Substitutions in a nanobody designed against a Herbiconiux single-strand DNA-binding protein

The starting design was a 124-residue nanobody that sat across the strands and adjoining loops of a single-strand DNA-binding protein from Herbiconiux. Nothing was assayed; all structures and effects on binding are a model's predictions.

Target sequence: MSTRTITGNLPADPEQITVGSIQITKFRVIENTGDYWRGEWVAHDTPTTHFVEARFELGQNALGSLNKGDAVIVIGAEHTKSWGDDTNRQYGRVLQAHHIGLDLARAKSGTTITTPN

Starting nanobody: QVQLVESGGGLVQTGDSLRLSCAASGRSLSNYDRGWFRQAPGKERELVAAITNDGFQTYYADFAKGRFTISRDNAKNMLYLRMSSLKPEDTAVYYCAAWDIFGFGSPYNYPLYWGQGTQVTVSS

Computed backbone of the complex, before any changes:
């Protein structure tokens, strides 16, 4: 499990799911990536999609505060998640959020920040 | 197979402190979210506290906030619940639990393991 910092925008509103008795807020973060080529930034054709999960109070705050289009900074632990049966197993990377912030470097308008209770 | 065994319950008086432990065997639970539930006679089992696999985030039910502390030691495969300022309404069987959030299955079908429980009785 590795600590990662990512930035990007939400392509859709966060959603909440329940797993056992735990509620998890899920959202995607689209991060445009690229490389410098001859001194110019060249974006990759396919942006990097990060799948983020947030638990407990952080999850509730994200669900109530974040909307489609918001620019965010997420710090968390990345891990591999799997699903399916033994003959058709699927794998994916999930970022378990520790901190979620609005990215003021990329915000174009005012934003509302939910304060902790 | 995973086996969870609670310990540290007993009979105490109002205002006392008590520390519950949960030993896990069969596999390391360092990749599991963990929690404590309780069940009083005639009531449904309710979540008391939860902690993420890496310990970074915790949850407490309203009745536990400020009185109970959940913690874990992944190296020892242990889960703890420190309970202070105990009240008669805290009387219940306490169960430890684990969610395999990294497991094999759909994202919505995480396994849930349970211990057999330890009785806590708080007298007035």
């Amino acid at each position: 499990m590795s600590t990662r910092t990512i930035t990007g925008n939400l392509p859709a509103d966060p959603e909440q799911i329940t797993v056992g008795s735990i509620q998890i807020t899920k959202f995607r973060v689209i991060e445009n990536t690229g490389d410098y080529w001859r001194g110019e930034w060249v974006a990759h054709d396919t942006p990097t999609t990060h799948f983020v999960e947030a638990r407990f109070e952080l999850g509730q705050n994200a669900l109530g505060s974040l909307n489609k289009g918001d620019a965010v900074i997420v710090i968390g632990a990345e891990h591999t998640k799997s699903w399916g049966d033994d003959t058709n197993r699927q794998y994916g990377r999930v970022l378990q959020a520790h901190h979620i912030g609005l990215d003021l470097a990329r915000a174009k308008s005012g934003t509302t920040i939910t304060t902790p209770n | 197979q995973v086996q969870l065994v609670e310990s540290g319950g007993g009979l105490v008086q109002t205002g006392d402190s008590l520390r519950l432990s949960c030993a896990a065997s069969g596999r390391s639970l360092s990749n599991y979210d963990r929690g404590w539930f309780r069940q009083a006679p005639g009531k449904e089992r309710e979540l008391v506290a939860a902690i993420t696999n890496d310990g970074f985030q915790t949850y407490y039910a309203d009745f536990a906030k400020g009185r109970f502390t959940i913690s874990r030691d992944n190296a020892k495969n242990m889960l703890y619940l420190r309970m202070s300022s105990l009240k008669p309404e805290d009387t219940a069987v306490y169960y430890c639990a684990a969610w395999d959030i990294f497991g094999f299955g759909s994202p919505y079908n995480y396994p849930l393991y349970w211990g057999q429980g330890t009785q806590v009785t708080v007298s007035s």

Numbering runs sequentially along each chain and follows no antibody scheme. In CDR2, Ala50, Thr52, Gln57 and Tyr59 gathered around target Phe56, while Asn53, Asp54 and the binder's own Phe56 met the strand bearing target Gln96, His98 and His99. Asp33 of CDR1 formed a salt bridge with target Arg55. CDR3 supplied mostly hydrophobic contacts, and framework Phe37 rested against target Ser21. Every substitution below is in the binder, and each variant was compared with the parent, the best design up to that point.

The first variant, Asp100→Gly, removed a CDR3 side chain that had no stable contact with the target. It was predicted to impair binding, and the nanobody could not be placed reliably. Glycine may have made the loop too flexible.

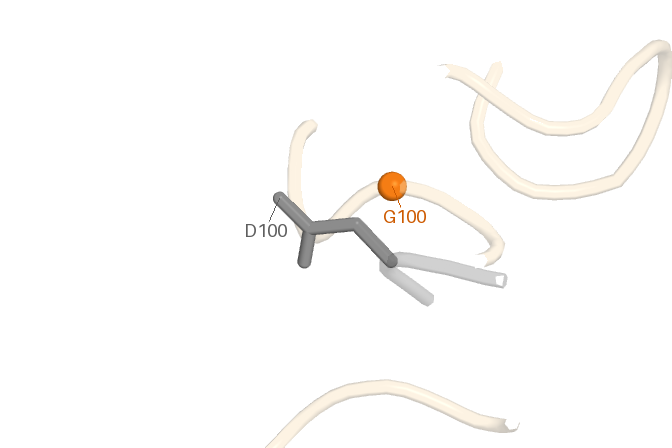
Asp100→Gly is shown with the old side chain in gray and the new residue in orange, with no target residue (otherwise blue) near enough to draw. Throughout, dashed lines are the polar contacts of just the one model drawn; a bond that most other predictions lack is treated as absent in the text.

Asn109→Glu put a negative charge at another CDR3 position without a steady partner. The calculation disfavored it and settled on no clear binding mode. The contacts do not explain why.

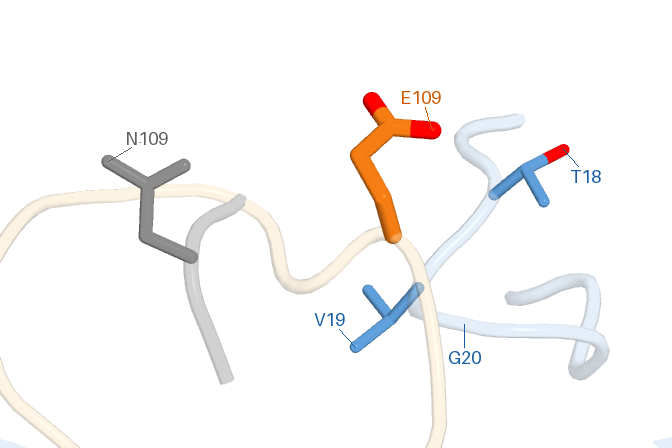
Asn109→Glu is shown with target Thr18, Val19 and Gly20.

Asn31→Ile made a non-contacting CDR1 residue hydrophobic. It was predicted to be harmless but offered no gain and was not kept. Isoleucine found no partner either, which probably explains the indifference, although binder Leu47 picked up a contact with target Ile22.

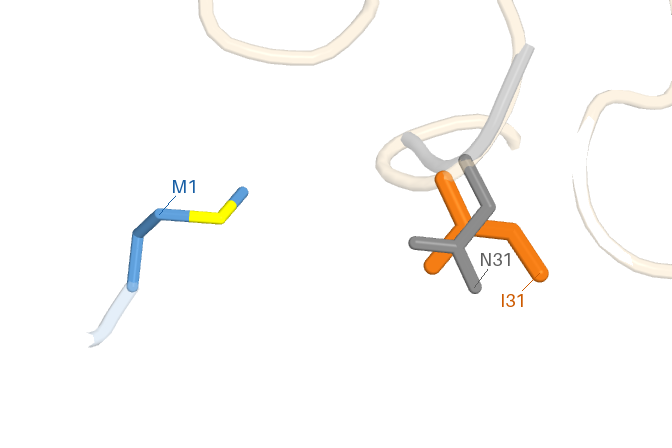
Asn31→Ile is shown with target Met1.

Ile101→Gln replaced a CDR3 side chain that lay against target Arg55. This variant came out behind in the prediction, with its position on the target uncertain. A flexible amide is plausibly a poor substitute for a compact nonpolar group here.

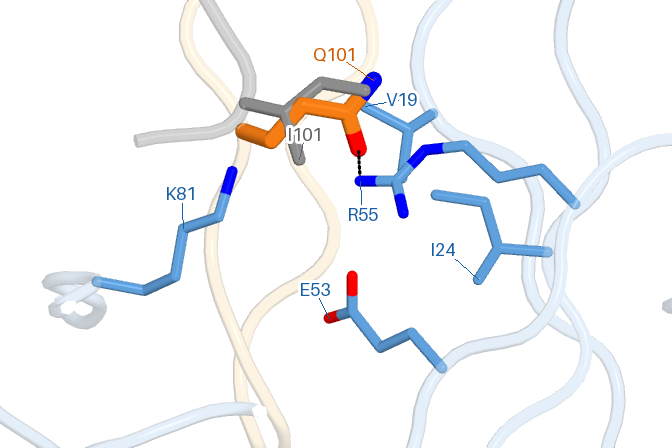
Ile101→Gln appears among target Val19, Ile24, Glu53, Arg55 and Lys81.

Asp54→Tyr + Tyr59→Asp altered two CDR2 contacts, the aspartate's hydrogen bond to target His98 and the tyrosine's packing against target Phe56. The pair was expected to hurt binding severely, and no convincing complex emerged. Crowding at the histidine or a carboxylate beside the phenyl ring could each be costly, but their effects cannot be separated.

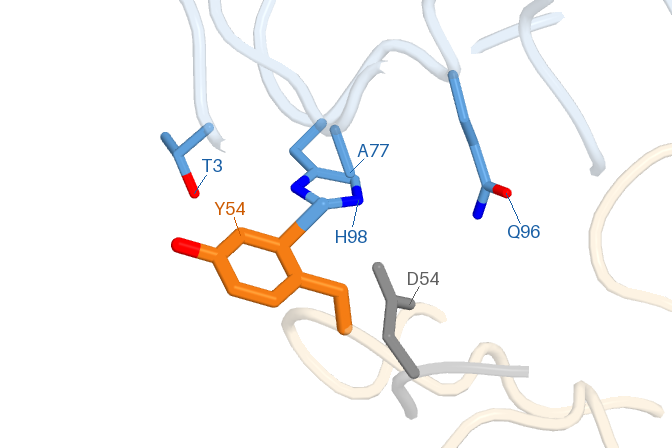
Asp54→Tyr is shown with target Thr3, Ala77, Gln96 and His98.

Trp99→Ser cut back a CDR3 residue that covered target Val19 and Ile22 and hydrogen-bonded to the backbone of that valine. It was predicted to be harmful and left the placement unresolved. Serine is presumably too small to cover this hydrophobic patch.

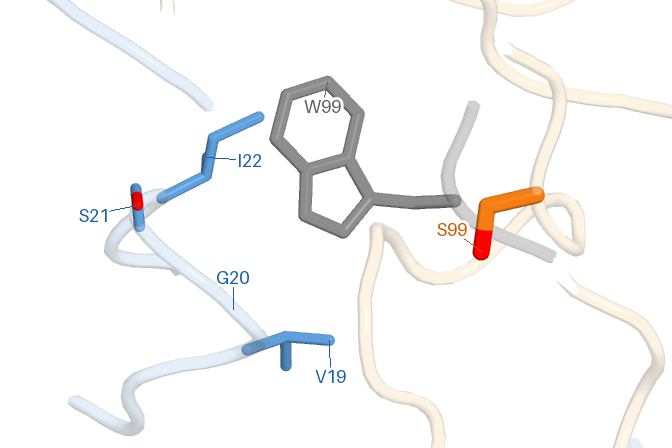
Trp99→Ser is shown beside target Val19 through Ile22.

Tyr108→Arg exchanged the CDR3 ring resting on target Ile17 for a charged side chain. The prediction was essentially unchanged, and the parent stayed. Arginine made no lasting contact, but binder Trp99 gained packing and a hydrogen bond at target Gly20, and binder Asp54 reached target Met1. Either the lost contact mattered little or these gains offset it.

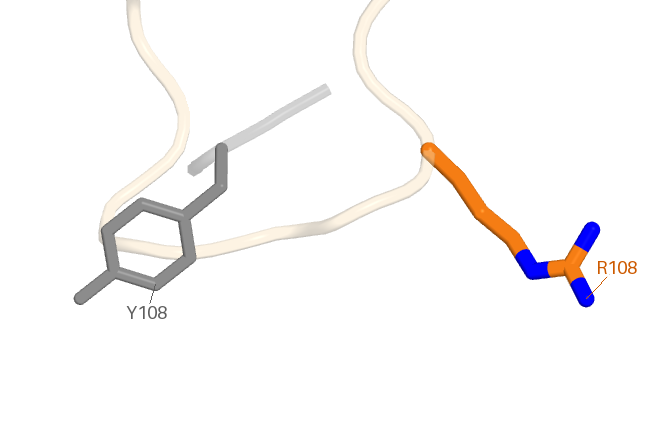
Tyr108→Arg is shown with no target residue close enough to draw.

Gln57→Val changed a CDR2 residue that lay on target Phe56 and hydrogen-bonded to the backbone of target His98. It was disfavored by the calculation, which gave no dependable pose. Short, β-branched valine may lack the reach this site needs.

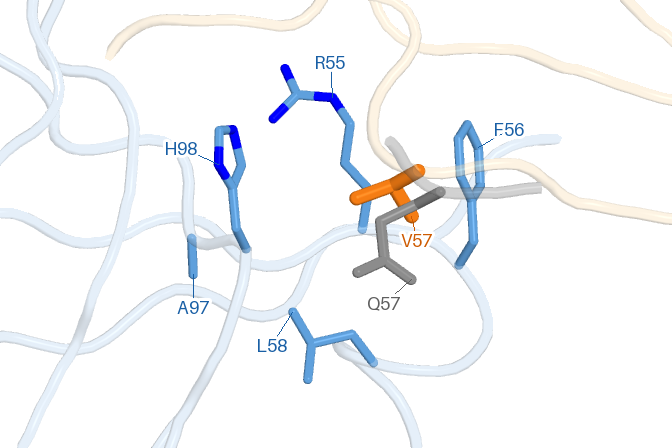
Gln57→Val is shown with target Arg55, Phe56, Leu58, Ala97 and His98.

Tyr110→Asn removed a CDR3 ring with no persistent target contact. It was expected to hurt binding, and the complex became ill-defined. The ring may help support the loop, though the contacts offer no direct explanation.

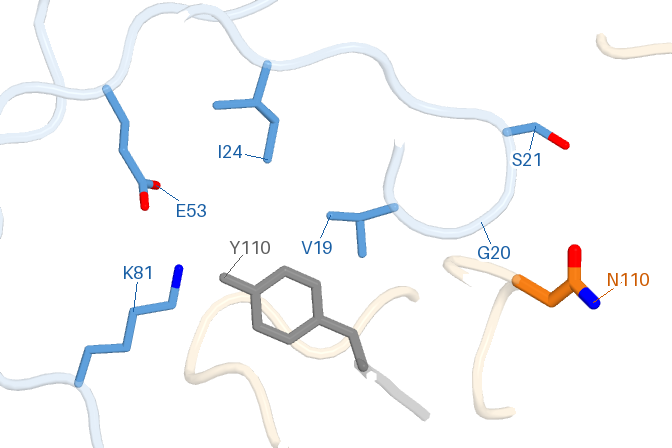
Tyr110→Asn appears with target residues including Val19, Ile24, Glu53 and Lys81.

Ala50→Pro + Ser106→Arg changed a CDR2 alanine against target Phe56 and a CDR3 serine that only grazed target Trp83. The variant came out behind in the prediction and had no trustworthy placement. Proline could have distorted the strand leading into CDR2, but the bulky arginine might equally be responsible.

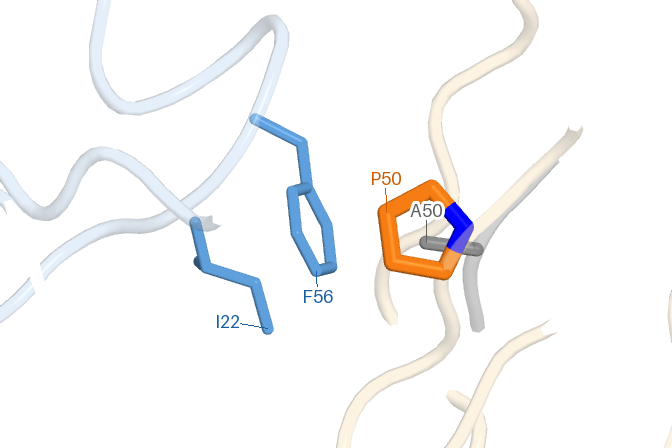
Ala50→Pro is shown with target Ile22 and Phe56.

Phe56→Tyr added a hydroxyl to the binder's CDR2 ring that lay across target His98 and His99. It was predicted to be neutral, so the starting design remained the parent. Tyrosine packed against His98 and hydrogen-bonded to His99, a bond that perhaps only repaid the cost of displacing water.

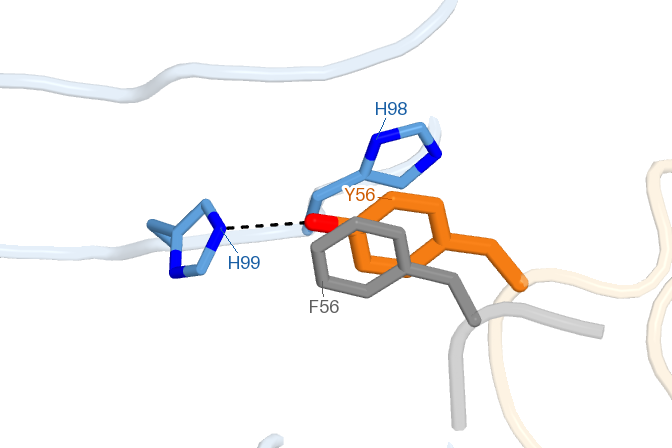
Binder Phe56→Tyr is shown with target His98 and His99.

Phe56→Leu + Tyr108→Phe replaced that same ring on the target histidines and took the hydroxyl off the tyrosine touching target Ile17. Together they were predicted to impair binding, with no well-defined pose. Leucine may match the flat histidine rings less well than an aromatic does, although neither substitution was tested alone.

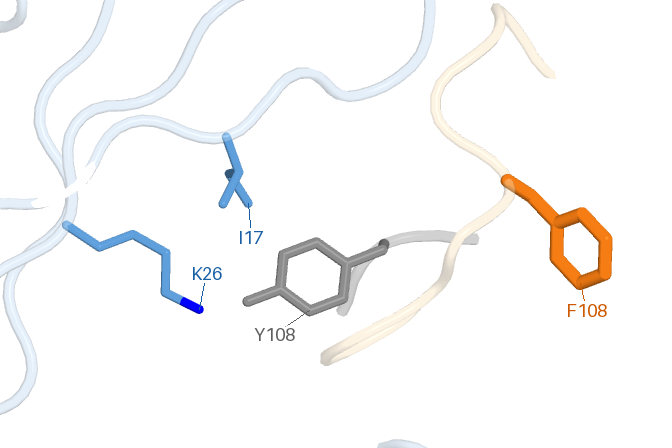
Tyr108→Phe is shown with target Ile17 and Lys26.

Gly105→Pro constrained a CDR3 position that had no regular contact with the target. The calculation disfavored it and could not seat the nanobody with confidence. The loop may need backbone angles there that proline cannot adopt.

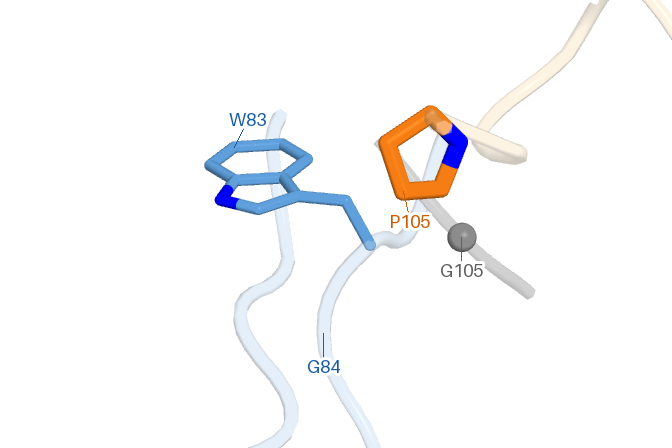
Gly105→Pro is shown near target Trp83 and Gly84.

Phe56→Tyr + Asn109→Glu combined two earlier substitutions, one at the ring on target His98 and His99, the other at an unengaged CDR3 position. The pair was predicted to improve binding and became the parent. Tyr56 packed against both histidines and hydrogen-bonded to His99, while Glu109 just brushed target Lys81. Binder Gln57 also reached target Leu58, and binder Tyr110 met target Ile24. Since the tyrosine alone had been neutral and the glutamate alone harmful, the gain appears to depend on the combination, perhaps through a small resettling of both loops.

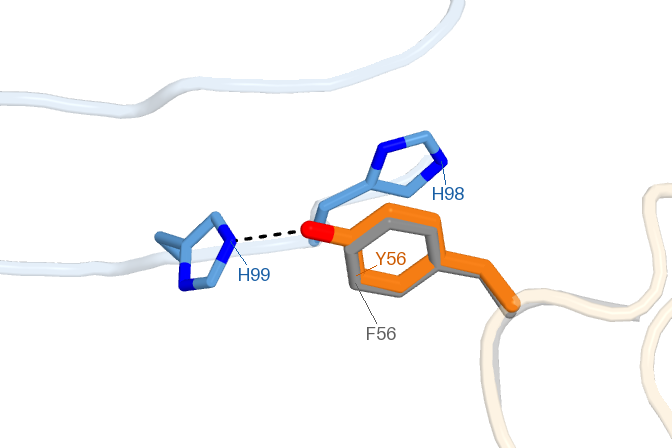
Binder Phe56→Tyr appears beside target His98 and His99.

Gln57→His changed a residue that, in this parent, lay against target Phe56 and Leu58. It was expected to help binding and was carried forward. Histidine kept both contacts, packed against target His98 and hydrogen-bonded to its backbone, although binder Trp99 lost its packing on target Val19. A flat, polar ring probably suits a site where hydrophobic side chains adjoin an accessible backbone.

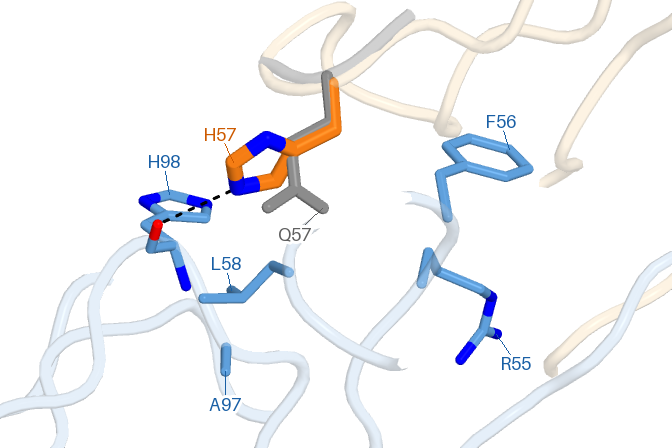
Gln57→His is shown with target Arg55, Phe56, Leu58, Ala97 and His98.

Pro111→Ile replaced a proline late in CDR3 that made no sustained target contact. The variant came out far ahead in the prediction and became the parent. Isoleucine made no steady contact either, but the pose shifted. Binder Asp100 gained a salt bridge to target Lys81, binder Ile101 met target Val19, and framework Phe37 moved from target Ser21 to Ile22. Binder Leu47 lost contact with target Ser21, and binder Trp99 gave up its hydrogen bond to target Val19. The effect was probably indirect, with the loss of proline's constraint or the packing of isoleucine within the binder letting CDR3 lie differently.

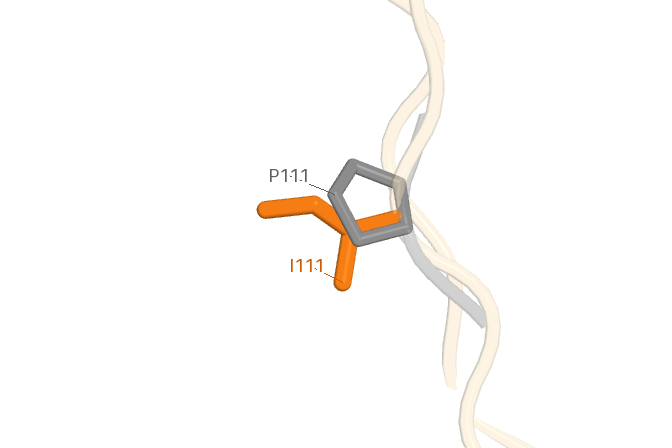
Pro111→Ile is shown with no target residue within drawing range.

His57→Leu + Glu109→Lys replaced the histidine engaging target Phe56, Leu58 and His98, along with a glutamate that now lay on target Trp83 and Gly84 and hydrogen-bonded to the glycine's backbone. The variant came out about level in the prediction and was not kept. Leucine retained target Phe56 and Leu58 but lost His98, and lysine had no steady partner. CDR3 contacts were redistributed: Trp99 regained target Val19, Ile101 traded that valine for target Lys26 and Glu53, and Phe104 left target Lys26 and Val52. Neither lost hydrogen bond seems indispensable in this background.

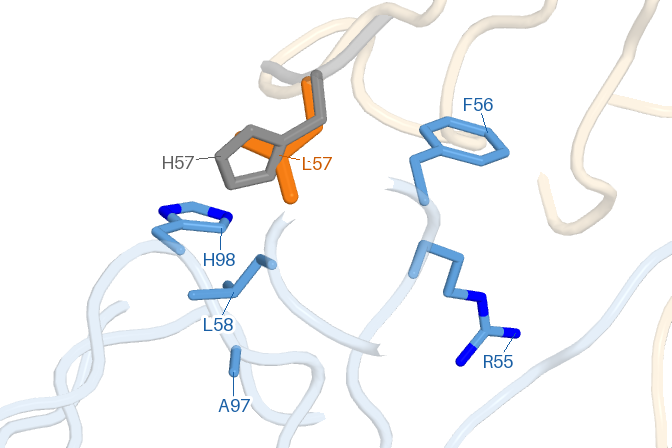
His57→Leu is shown with target Arg55, Phe56, Leu58, Ala97 and His98.

Tyr56→His + Tyr110→Lys changed the tyrosine on target His98 and His99 and the one now resting on target Val19. The pair was predicted to be harmful. His56 kept only the contact with target His98, Lys110 still touched the valine, and binder His57 came away from target Phe56. CDR3 gained contacts with target Ile22, Val94 and Glu53, apparently too little to compensate. The thinner CDR2 interface is a plausible cause, but the lysine may share the blame.

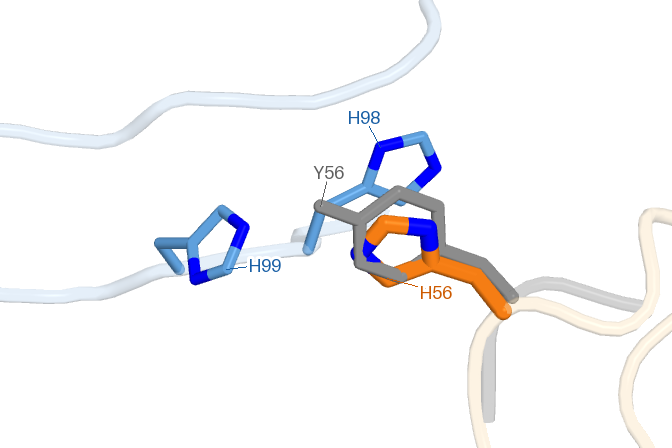
Tyr56→His is shown with target His98 and His99.

The best design overall carried Phe56→Tyr + Gln57→His + Asn109→Glu + Pro111→Ile. It was predicted to bind far better than the start, with a confidently modelled interface.

Final nanobody: QVQLVESGGGLVQTGDSLRLSCAASGRSLSNYDRGWFRQAPGKERELVAAITNDGYHTYYADFAKGRFTISRDNAKNMLYLRMSSLKPEDTAVYYCAAWDIFGFGSPYEYILYWGQGTQVTVSS

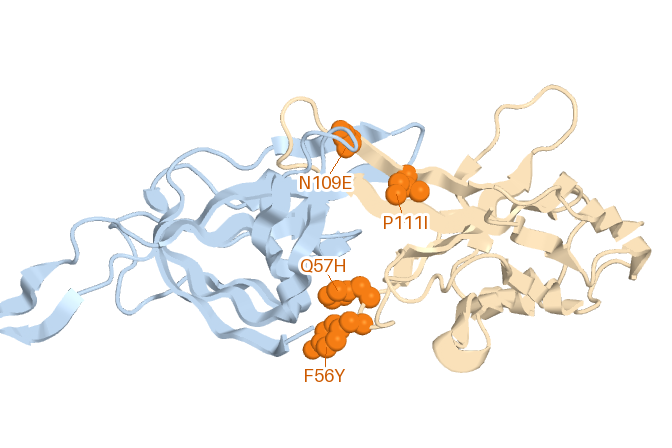
The final complex is shown with the target in pale blue, the binder in pale orange and the side chains that differ from the start as orange spheres.

Against this target, the predictions favor a CDR2 that surrounds target Phe56 with Ala50, Thr52, Tyr59 and a side chain at 57 long enough to reach target Leu58. Histidine did well there, and leucine was tolerated alongside Lys109. They favor an aromatic ring at binder 56 against target His98 and His99, particularly tyrosine paired with Glu109. The best model also kept binder Asp33, Asn53 and Asp54 as polar partners for target Arg55, Gln96 and His98, respectively.

In CDR3, the predictions favor large hydrophobic side chains at 99, 101 and 110 over target Val19, Ile22 and Ile24, aspartate at 100 opposite target Lys81, and isoleucine rather than proline at 111. Binder Phe102 covered target Lys81 and Trp83, and Phe104 lay on the strands around target Phe27 and Phe51, though neither was varied. The calculations argue against small or polar replacements at 99, 101 and 110, glycine at 100, proline at 105, valine at 57 and, most strongly, Asp54→Tyr + Tyr59→Asp.